The target is a phasin protein from Burkholderiaceae.

Target sequence: MTTNDEMLLRSMTALVSAHSKAISRFGANVVVMTKFLEAVLPQLSGAQIERTVQAFRAQIGEAMAVADADAGVLPGEYRATLIEQSNVLLNRLGGNAPPASTSSH

Starting binder sequence: EEEEEEEEEEEEDEEEKKEKLKKKRKKAKKLLKILIKQIPFLEFIIEVTDDPDHKEKAKSFLTTTKNLKKQVEKVLEDVEEKLAKL

Structure prediction before any mutation:
């Protein structure tokens, strides 16, 4: 028996454990967010969706202003992620809007 | 806390060596079972999310799961080969 073989299996066990924990936390977050949106969106009127979009954009704007003020402390990825994730939710909220939108570009 | 860590092997007979290999086989099979179950879960997450960042992260987890599975499979094959010689 060699130390190398035992250390390898011990390292694999630790990696699988940490990996499993990360998957569980990530997967639960995805499911919770998905199910919450599925529960909420059908219950909102168009006017409620518009007010929600306005409030959400204002709140994300505040978060981005804080991130800009702390630019040396927070990584740029934080701000980029705020923008990307907020746009995903805004698209889901817009998906319930009436088809009055135009495609003018 | 555990420290069956490194032990100095002064002498080992064939039966003790065989038992240690059987313990390694059992542990590798347990890890493999976990990794195999993670694959369909991550594929489910990829399917249900509309978020491109979550899709990419789930795909990254899936790649890591598959790579760990290959590594554990190699350990298991080595252990089985050594057991066949005993």
């Amino acid at each position: 028996m060699t130390t190398n073989d035992e250390m390898l299996l011990r390292s694999m066990t630790a990696l699988v454990s940490a990996h499993s924990k990360a998957i569980s936390r990530f997967g639960a977050n995805v499911v919770v967010m998905t199910k919450f949106l599925e529960a909420v969106l059908p219950q909102l009127s168009g006017a409620q969706i518009e007010r929600t979009v306005q409030a959400f954009r204002a709140q994300i704007g505040e978060a981005m202003a804080v991130a800009d003020a702390d630019a040396g402390v927070l990584p740029g990825e934080y701000r980029a992620t705020l923008i990307e994730q907020s746009n995903v939710l805004l698209n889901r909220l817009g998906g319930n809007a009436p088809p009055a939108s135009t495609s003018s570009h | 806390e555990e420290e069956e860590e490194e032990e100095e092997e002064e002498e080992e007979d064939e039966e003790e060596k065989k038992e240690k290999l059987k313990k390694k086989r059992k542990k590798a099979k347990k890890l493999l079972k976990i990794l195999i179950k993670q694959i369909p879960f991550l594929e489910f997450i990829i399917e249900v999310t509309d978020d491109p960042d979550h899709k990419e992260k789930a795909k990254s987890f899936l790649t890591t799961t598959k790579n760990l599975k290959k590594q554990v499979e190699k350990v298991l094959e080595d252990v089985e080969e050594k057991l066949a010689k005993l």

Nothing here was measured in a lab: every structure and every outcome comes from a computer prediction.

Q: With the starting binder as the template, what does Lys27→Leu/Pro52→Leu/His54→Met do to it?

A: The variant ranks far lower and is discarded. In the template, Lys27 in the first helix rests on the target's Leu9. In the second helix, Pro52 grazes target Val88 and His54 lies against target Phe26 and Val30. The variant has no reliable docked model, so the responsible mutation cannot be identified.

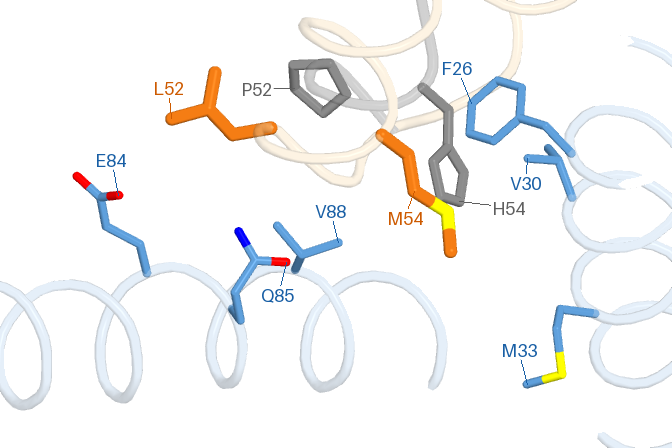
His54→Met and Pro52→Leu near target Phe26, Val30 and Val88, with old side chains gray, new ones orange and target residues blue. Each close-up shows one of several predicted models, with close polar atoms joined by dashes; a bond that most other predictions lack is treated as absent in the text.

Q: How does Glu6→Ala/Lys57→Gln/Thr65→Ser fare?

A: It is predicted to be tolerated, with little change in rank, and the template stays. Binder position 6 has no lasting contact either way. In the second helix, Gln57 leans on target Phe26 as lysine did, and Ser65 keeps threonine's hydrogen bond to target His19. Serine retains the hydroxyl, so the lost methyl group seems dispensable.

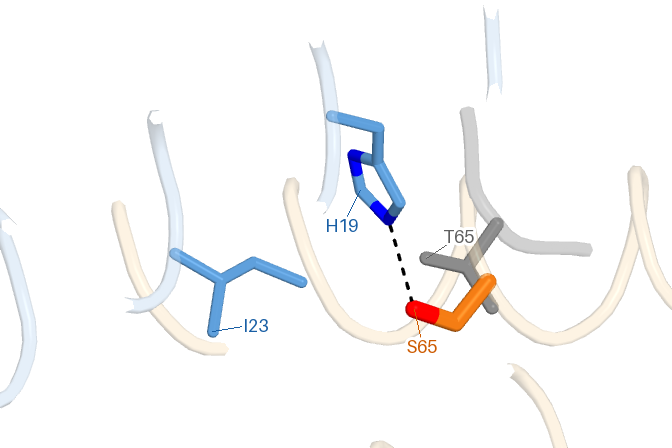
Thr65→Ser beside target His19 and Ile23.

Q: What comes of Glu5→Pro/Glu7→Ser/Ala58→Leu?

A: This is expected to hurt badly, and it is dropped. The two glutamates near the binder's start have no steady target contact, whereas Ala58 in the second helix sits against target Phe26. No credible complex emerges. Leucine may be too large for alanine's space, though proline could also disturb the first helix.

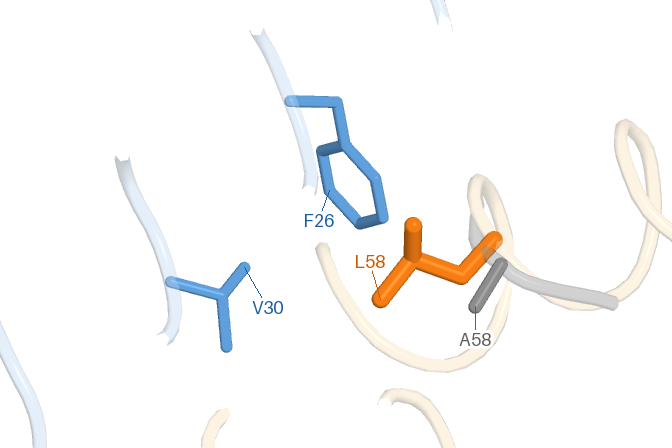
Ala58→Leu, overlaid on the earlier design's pose, with target Phe26 and Val30.

Q: What is the effect of Glu12→Arg/Leu42→Asn?

A: The pair is predicted to be highly damaging and is not kept. Binder Glu12 makes no regular contact, but Leu42 in the first helix meets target Ile23, one hydrocarbon side chain against another. The variant cannot be placed with confidence. A polar amide on that greasy patch is the likelier cause.

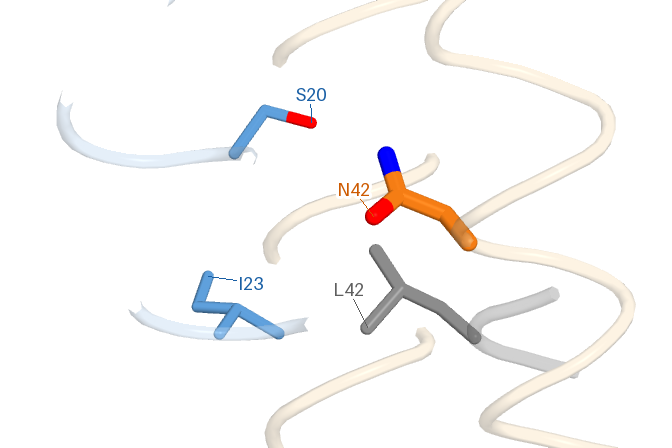
Leu42→Asn near target Ser20 and Ile23.

Q: Where does Lys20→Tyr/Lys24→Val/Lys57→Leu rank?

A: It ranks lower, so the template is unchanged. Binder Lys20 only brushed target Met1, while Tyr20 lies on target Thr2, Asp5 and Glu6 and hydrogen-bonds to the backbone there. Val24 still touches target Leu9 but lacks lysine's salt bridge to Asp5. Leu57 stays on target Phe26, and binder Ile45 loses target Val30. With gains and losses mixed, the contacts do not settle the cause.

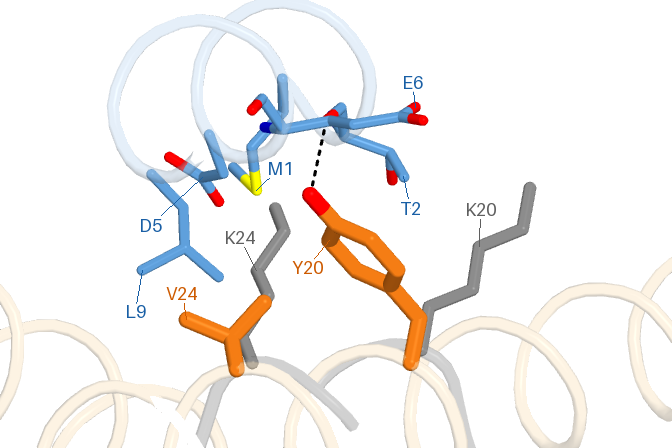
Lys20→Tyr and Lys24→Val with target Thr2, Asp5, Glu6 and Leu9.

Q: How does the binder respond to Glu4→Gln/Leu42→Gln/Asp53→Glu?

A: Its rank falls steeply, and the variant is set aside. Binder Glu4 has no stable contact. Asp53, early in the second helix, hydrogen-bonds to target Gln85 near the like-charged Glu84, and glutamate keeps that charge. No dependable pose results. As with Asn42, the binder now offers an amide where Leu42 covered target Ile23, which suggests this spot needs a nonpolar partner.

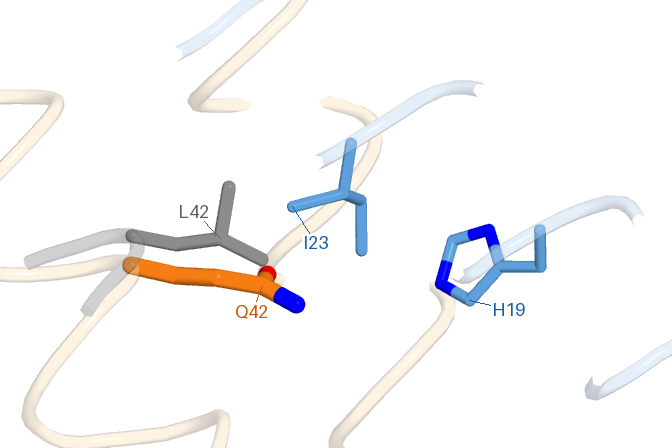
Leu42→Gln, superimposed on the earlier design's pose, with target His19 and Ile23.

Q: What happens with Lys24→Arg/Asp51→Asn?

A: The variant ranks higher and becomes the template. Binder Lys24 formed a salt bridge with target Asp5. Arg24 instead hydrogen-bonds to the backbone of target Thr2 and lies along Glu6, still touching Leu9. In the loop between the binder's helices, Asn51 preserves aspartate's hydrogen bond to target Gln85 and its contact with Val88. Arginine's longer reach may help, as may shedding a negative charge in the neighborhood of target Glu84, but the two effects are not separated.

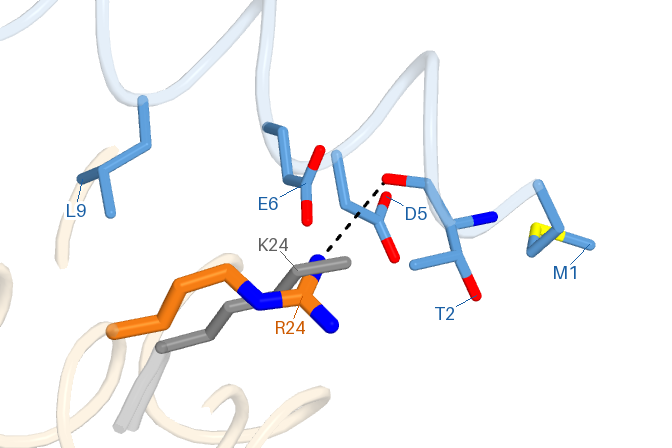
Lys24→Arg among target Thr2, Asp5, Glu6 and Leu9.

Q: What does Lys20→Met/Lys27→Thr do?

A: The rank hardly moves, and neither mutation is adopted. Binder position 20 remains at the fringe, skimming target Thr2 rather than Glu6. Thr27 touches target Leu9 as lysine did, and binder Arg24 adds contact with target Asp5. Neither lysine's charge appears essential.

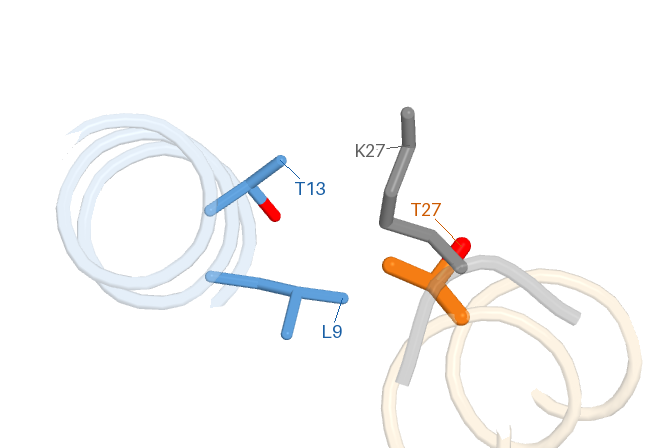
Lys27→Thr next to target Leu9 and Thr13.

Q: How does Leu31→Ala/Leu42→His compare with the template?

A: It is expected to hurt severely and goes no further. Both leucines lie on the binder's first helix, Leu31 against target Thr13 and Val16, and Leu42 against target Ile23. The variant finds no trustworthy pose. Alanine removes much of one nonpolar contact and histidine makes the other more polar, so either could be responsible.

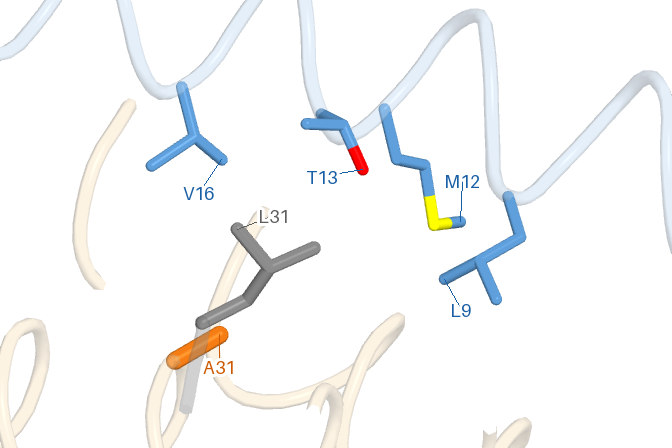
Leu31→Ala, laid over the earlier design's pose, with target Met12, Thr13 and Val16.

Q: What follows from Ile45→Trp/Lys82→Asn?

A: A large drop in rank follows, and the template stands. Ile45, late in the binder's first helix, nestles against target Phe26 and Val30, while Lys82, late in the second, pairs with target Asp5. The variant's placement is uncertain. Tryptophan may fit isoleucine's site poorly, and neutral asparagine cannot form the salt bridge.

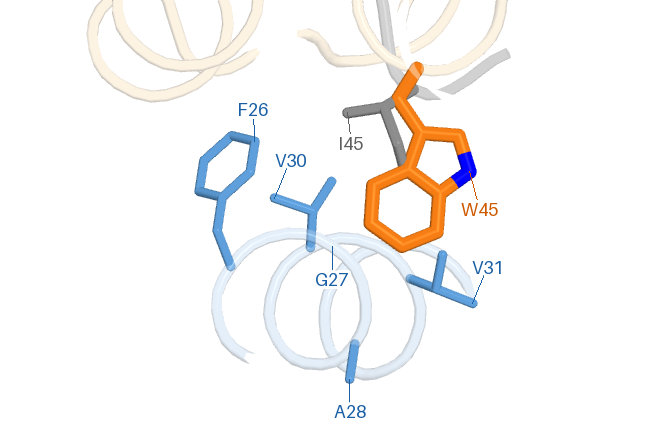
Ile45→Trp, overlaid on the earlier design's pose, with target Phe26, Gly27, Val30 and Val31.

Q: How is Lys20→Arg/Thr49→Tyr/Leu68→Tyr predicted to behave?

A: The combination is predicted to be very damaging and is rejected. Binder Lys20 and the loop residue Thr49 make only glancing contact, with target Glu6 and Val30 respectively. Leu68 in the second helix presses on target His19. With no convincing complex to inspect, crowding by either tyrosine is only a possibility.

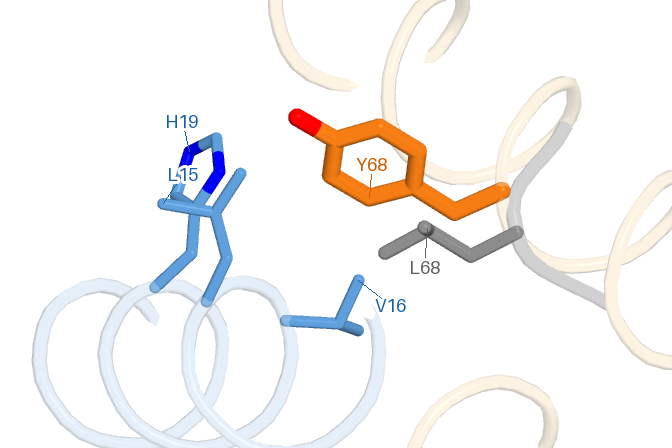
Leu68→Tyr near target Leu15, Val16 and His19.

Q: What is the outcome of Lys57→Tyr/Thr65→Ala?

A: It ranks much lower and is left behind. Binder Tyr57 still meets target Phe26, but Ala65 scarcely reaches target His19 and has no hydroxyl to bond with it. A new hydrogen bond from the backbone of binder Phe61 to that histidine does not rescue the variant. Since Ser65 was tolerated, the hydroxyl probably matters, although the tyrosine may share the blame.

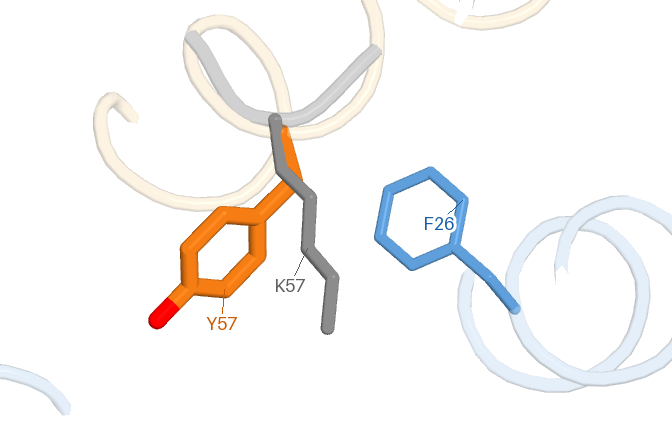
Lys57→Tyr against target Phe26.

Q: What does Ile45→Pro/Ala58→Asn bring?

A: This pair is expected to hurt greatly and is not retained. In the template, Ile45 and Ala58 approach target Phe26 from the binder's two helices, and Ile45 also covers target Val30. The variant yields no reliable arrangement. Proline tends to break helices, and asparagine puts a larger, polar group where a methyl met the ring.

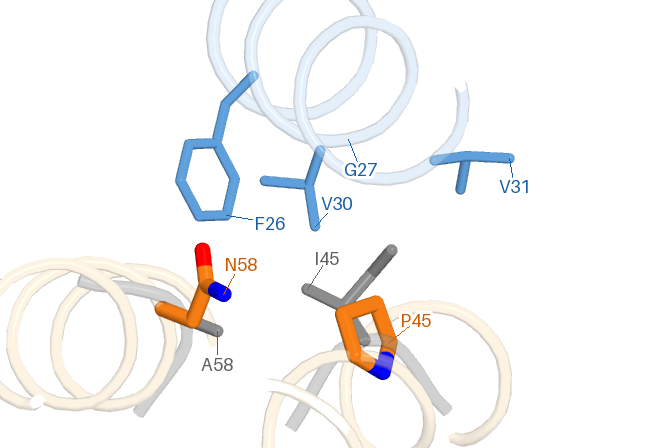
Ile45→Pro and Ala58→Asn, superimposed on the earlier design's pose, with target Phe26, Gly27 and Val30.

Q: How does Ile45→Val/Asp50→Gly/Ala58→Asn turn out?

A: It lands far below the template, which stays, and it has no well-defined pose. Valine shortens the side chain facing target Phe26 and Val30, and glycine removes the binder loop's salt bridge to target Arg92. Both Asn58 and the earlier Leu58 belong to variants that fall sharply, hinting that only a small residue fits beside target Phe26, though neither is tested alone.

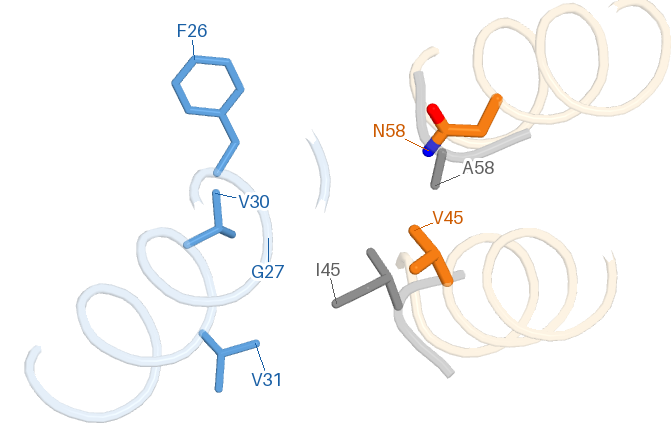
Ile45→Val and Ala58→Asn with target Phe26, Gly27, Val30 and Val31.

Q: What results from Ile45→Gln/Asn51→Ile?

A: The variant is predicted to be strongly damaging and is discarded. Binder Gln45 keeps contact with target Phe26 but loses Val30. Ile51 stays on target Val88 but cannot hydrogen-bond to Gln85, which binder His54 now engages. A polar group has moved onto a nonpolar patch and a nonpolar group has replaced a hydrogen-bonding one, so both mutations plausibly contribute.

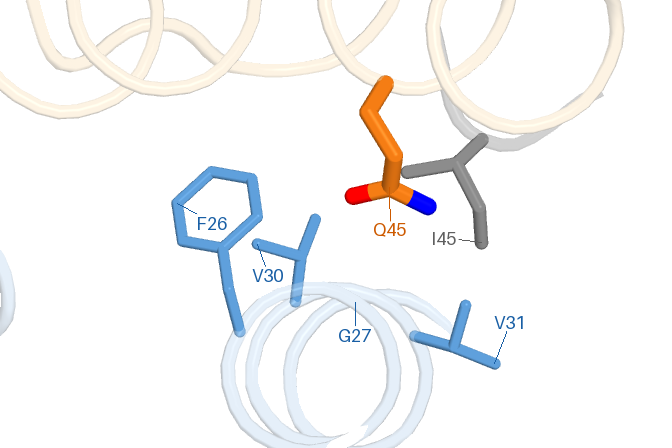
Ile45→Gln facing target Phe26, Gly27, Val30 and Val31.

Q: What effect does Arg24→Asn/Val75→Leu have?

A: It is predicted to be roughly neutral, and the template is kept. Binder Asn24 holds on to target Leu9 but gives up arginine's contacts with Thr2 and Glu6. In the second helix, Val75 touched target Leu8 and Met12, while Leu75 touches Leu8 and Leu9. Arginine's extra contacts seem optional, unless the leucine makes up for them.

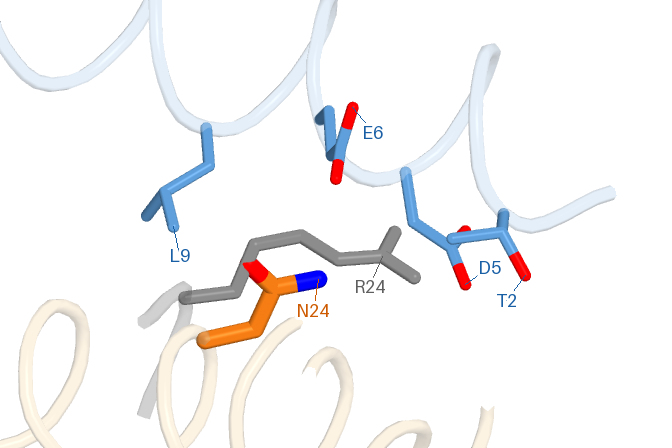
Arg24→Asn with target Thr2, Asp5, Glu6 and Leu9.

Q: How does Val48→Phe/Asp53→Gly/Lys57→Gln perform?

A: It is predicted to be advantageous and takes over as the template. At the end of the binder's first helix, Val48 only grazed target Thr34, whereas Phe48 spreads across target Val30, Val31, Thr34 and Lys35. Gly53 gives up a hydrogen bond to target Gln85 but removes the negative charge beside Glu84. Gln57 remains on target Phe26.

The gain comes despite lost contacts between binder Ile45 and target Val30, binder Gln71 and target Met12, and binder Asp50 and target Arg92. Gln57 appeared earlier in a neutral variant, so the ring's added coverage and the relief of repulsion are the likelier explanations, though neither is isolated.

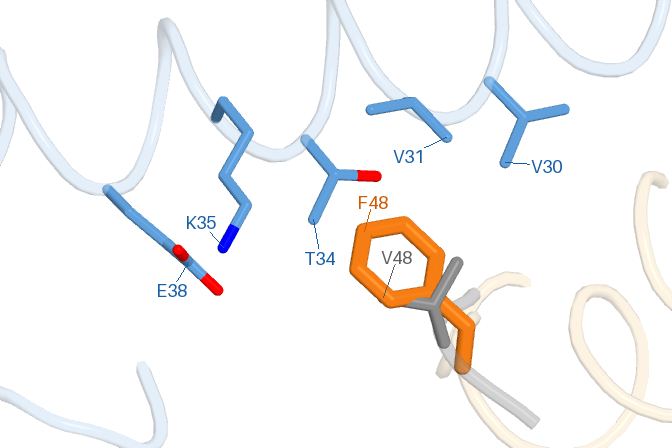
Val48→Phe with target Val30, Val31, Thr34 and Lys35.

Q: What comes of Glu12→Leu/Gln38→Glu/Thr65→Ser?

A: The mutations are predicted to be tolerated, with no real gain, and are not carried forward. Binder position 12 still has no steady contact. In the first helix, Glu38 keeps glutamine's hydrogen bond to target His19 and its contact with Ile23, but loses the bond to Ser20. Ser65 again bonds to target His19, and binder Ile34 gains contact with target Val16. Keeping the histidine's polar partners may be what holds the rank steady.

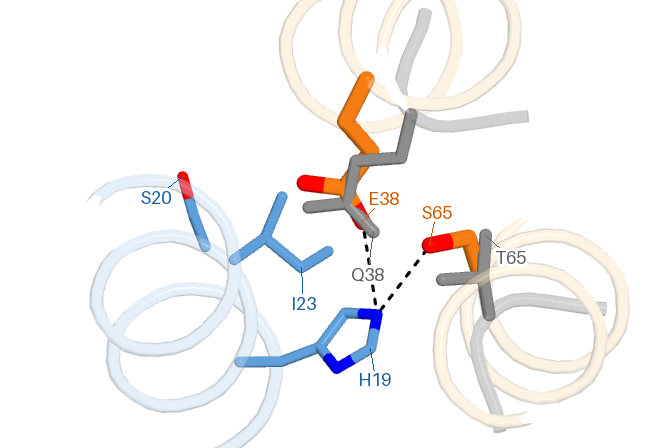
Gln38→Glu and Thr65→Ser around target His19, Ser20 and Ile23.

The best design overall carries Lys24→Arg/Val48→Phe/Asp51→Asn/Asp53→Gly/Lys57→Gln. It ranks far above the starting binder, and its interface is modelled with confidence. In this model, binder Arg24 joins Lys82 in forming salt bridges to target Asp5.

Final binder sequence: EEEEEEEEEEEEDEEEKKEKLKKRRKKAKKLLKILIKQIPFLEFIIEFTDNPGHKEQAKSFLTTTKNLKKQVEKVLEDVEEKLAKL

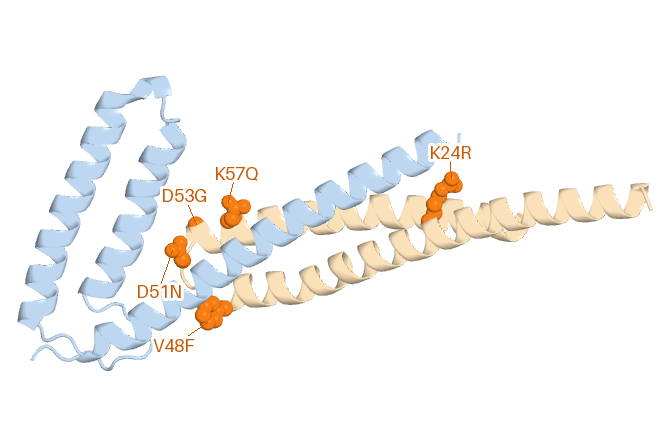
The whole final complex, with the target pale blue, the binder pale orange and side chains that differ from the start as orange spheres.

The predictions favor a binder that covers the target's helical stripe from Leu9 to Thr34 with mostly nonpolar side chains. Binder Leu31 and Leu35 meet target Val16, while Val72 and Val75 meet Met12. Binder Phe41, Leu42 and Phe61 surround target Ile23, and Ile45, His54 and a small Ala58 lie against target Phe26. An aromatic ring at binder position 48 extends the coverage over target Val30 to Lys35.

Among polar contacts, the predictions favor a hydroxyl at binder position 65 and a hydrogen-bonding group at 38 for target His19. They also favor an amide at 51 for target Gln85 and no negative charge at 53 beside target Glu84. Positive side chains suit target Asp5, although binder position 24 can do without one, and positions 20 and 27 also allow some variation.

The mutations to avoid are polar residues at binder position 42, larger ones at 58, replacements for Ile45, and the loss of hydrogen bonding at 51 or 65. Each was tried only alongside other mutations, so these are patterns across the predictions rather than proven individual effects.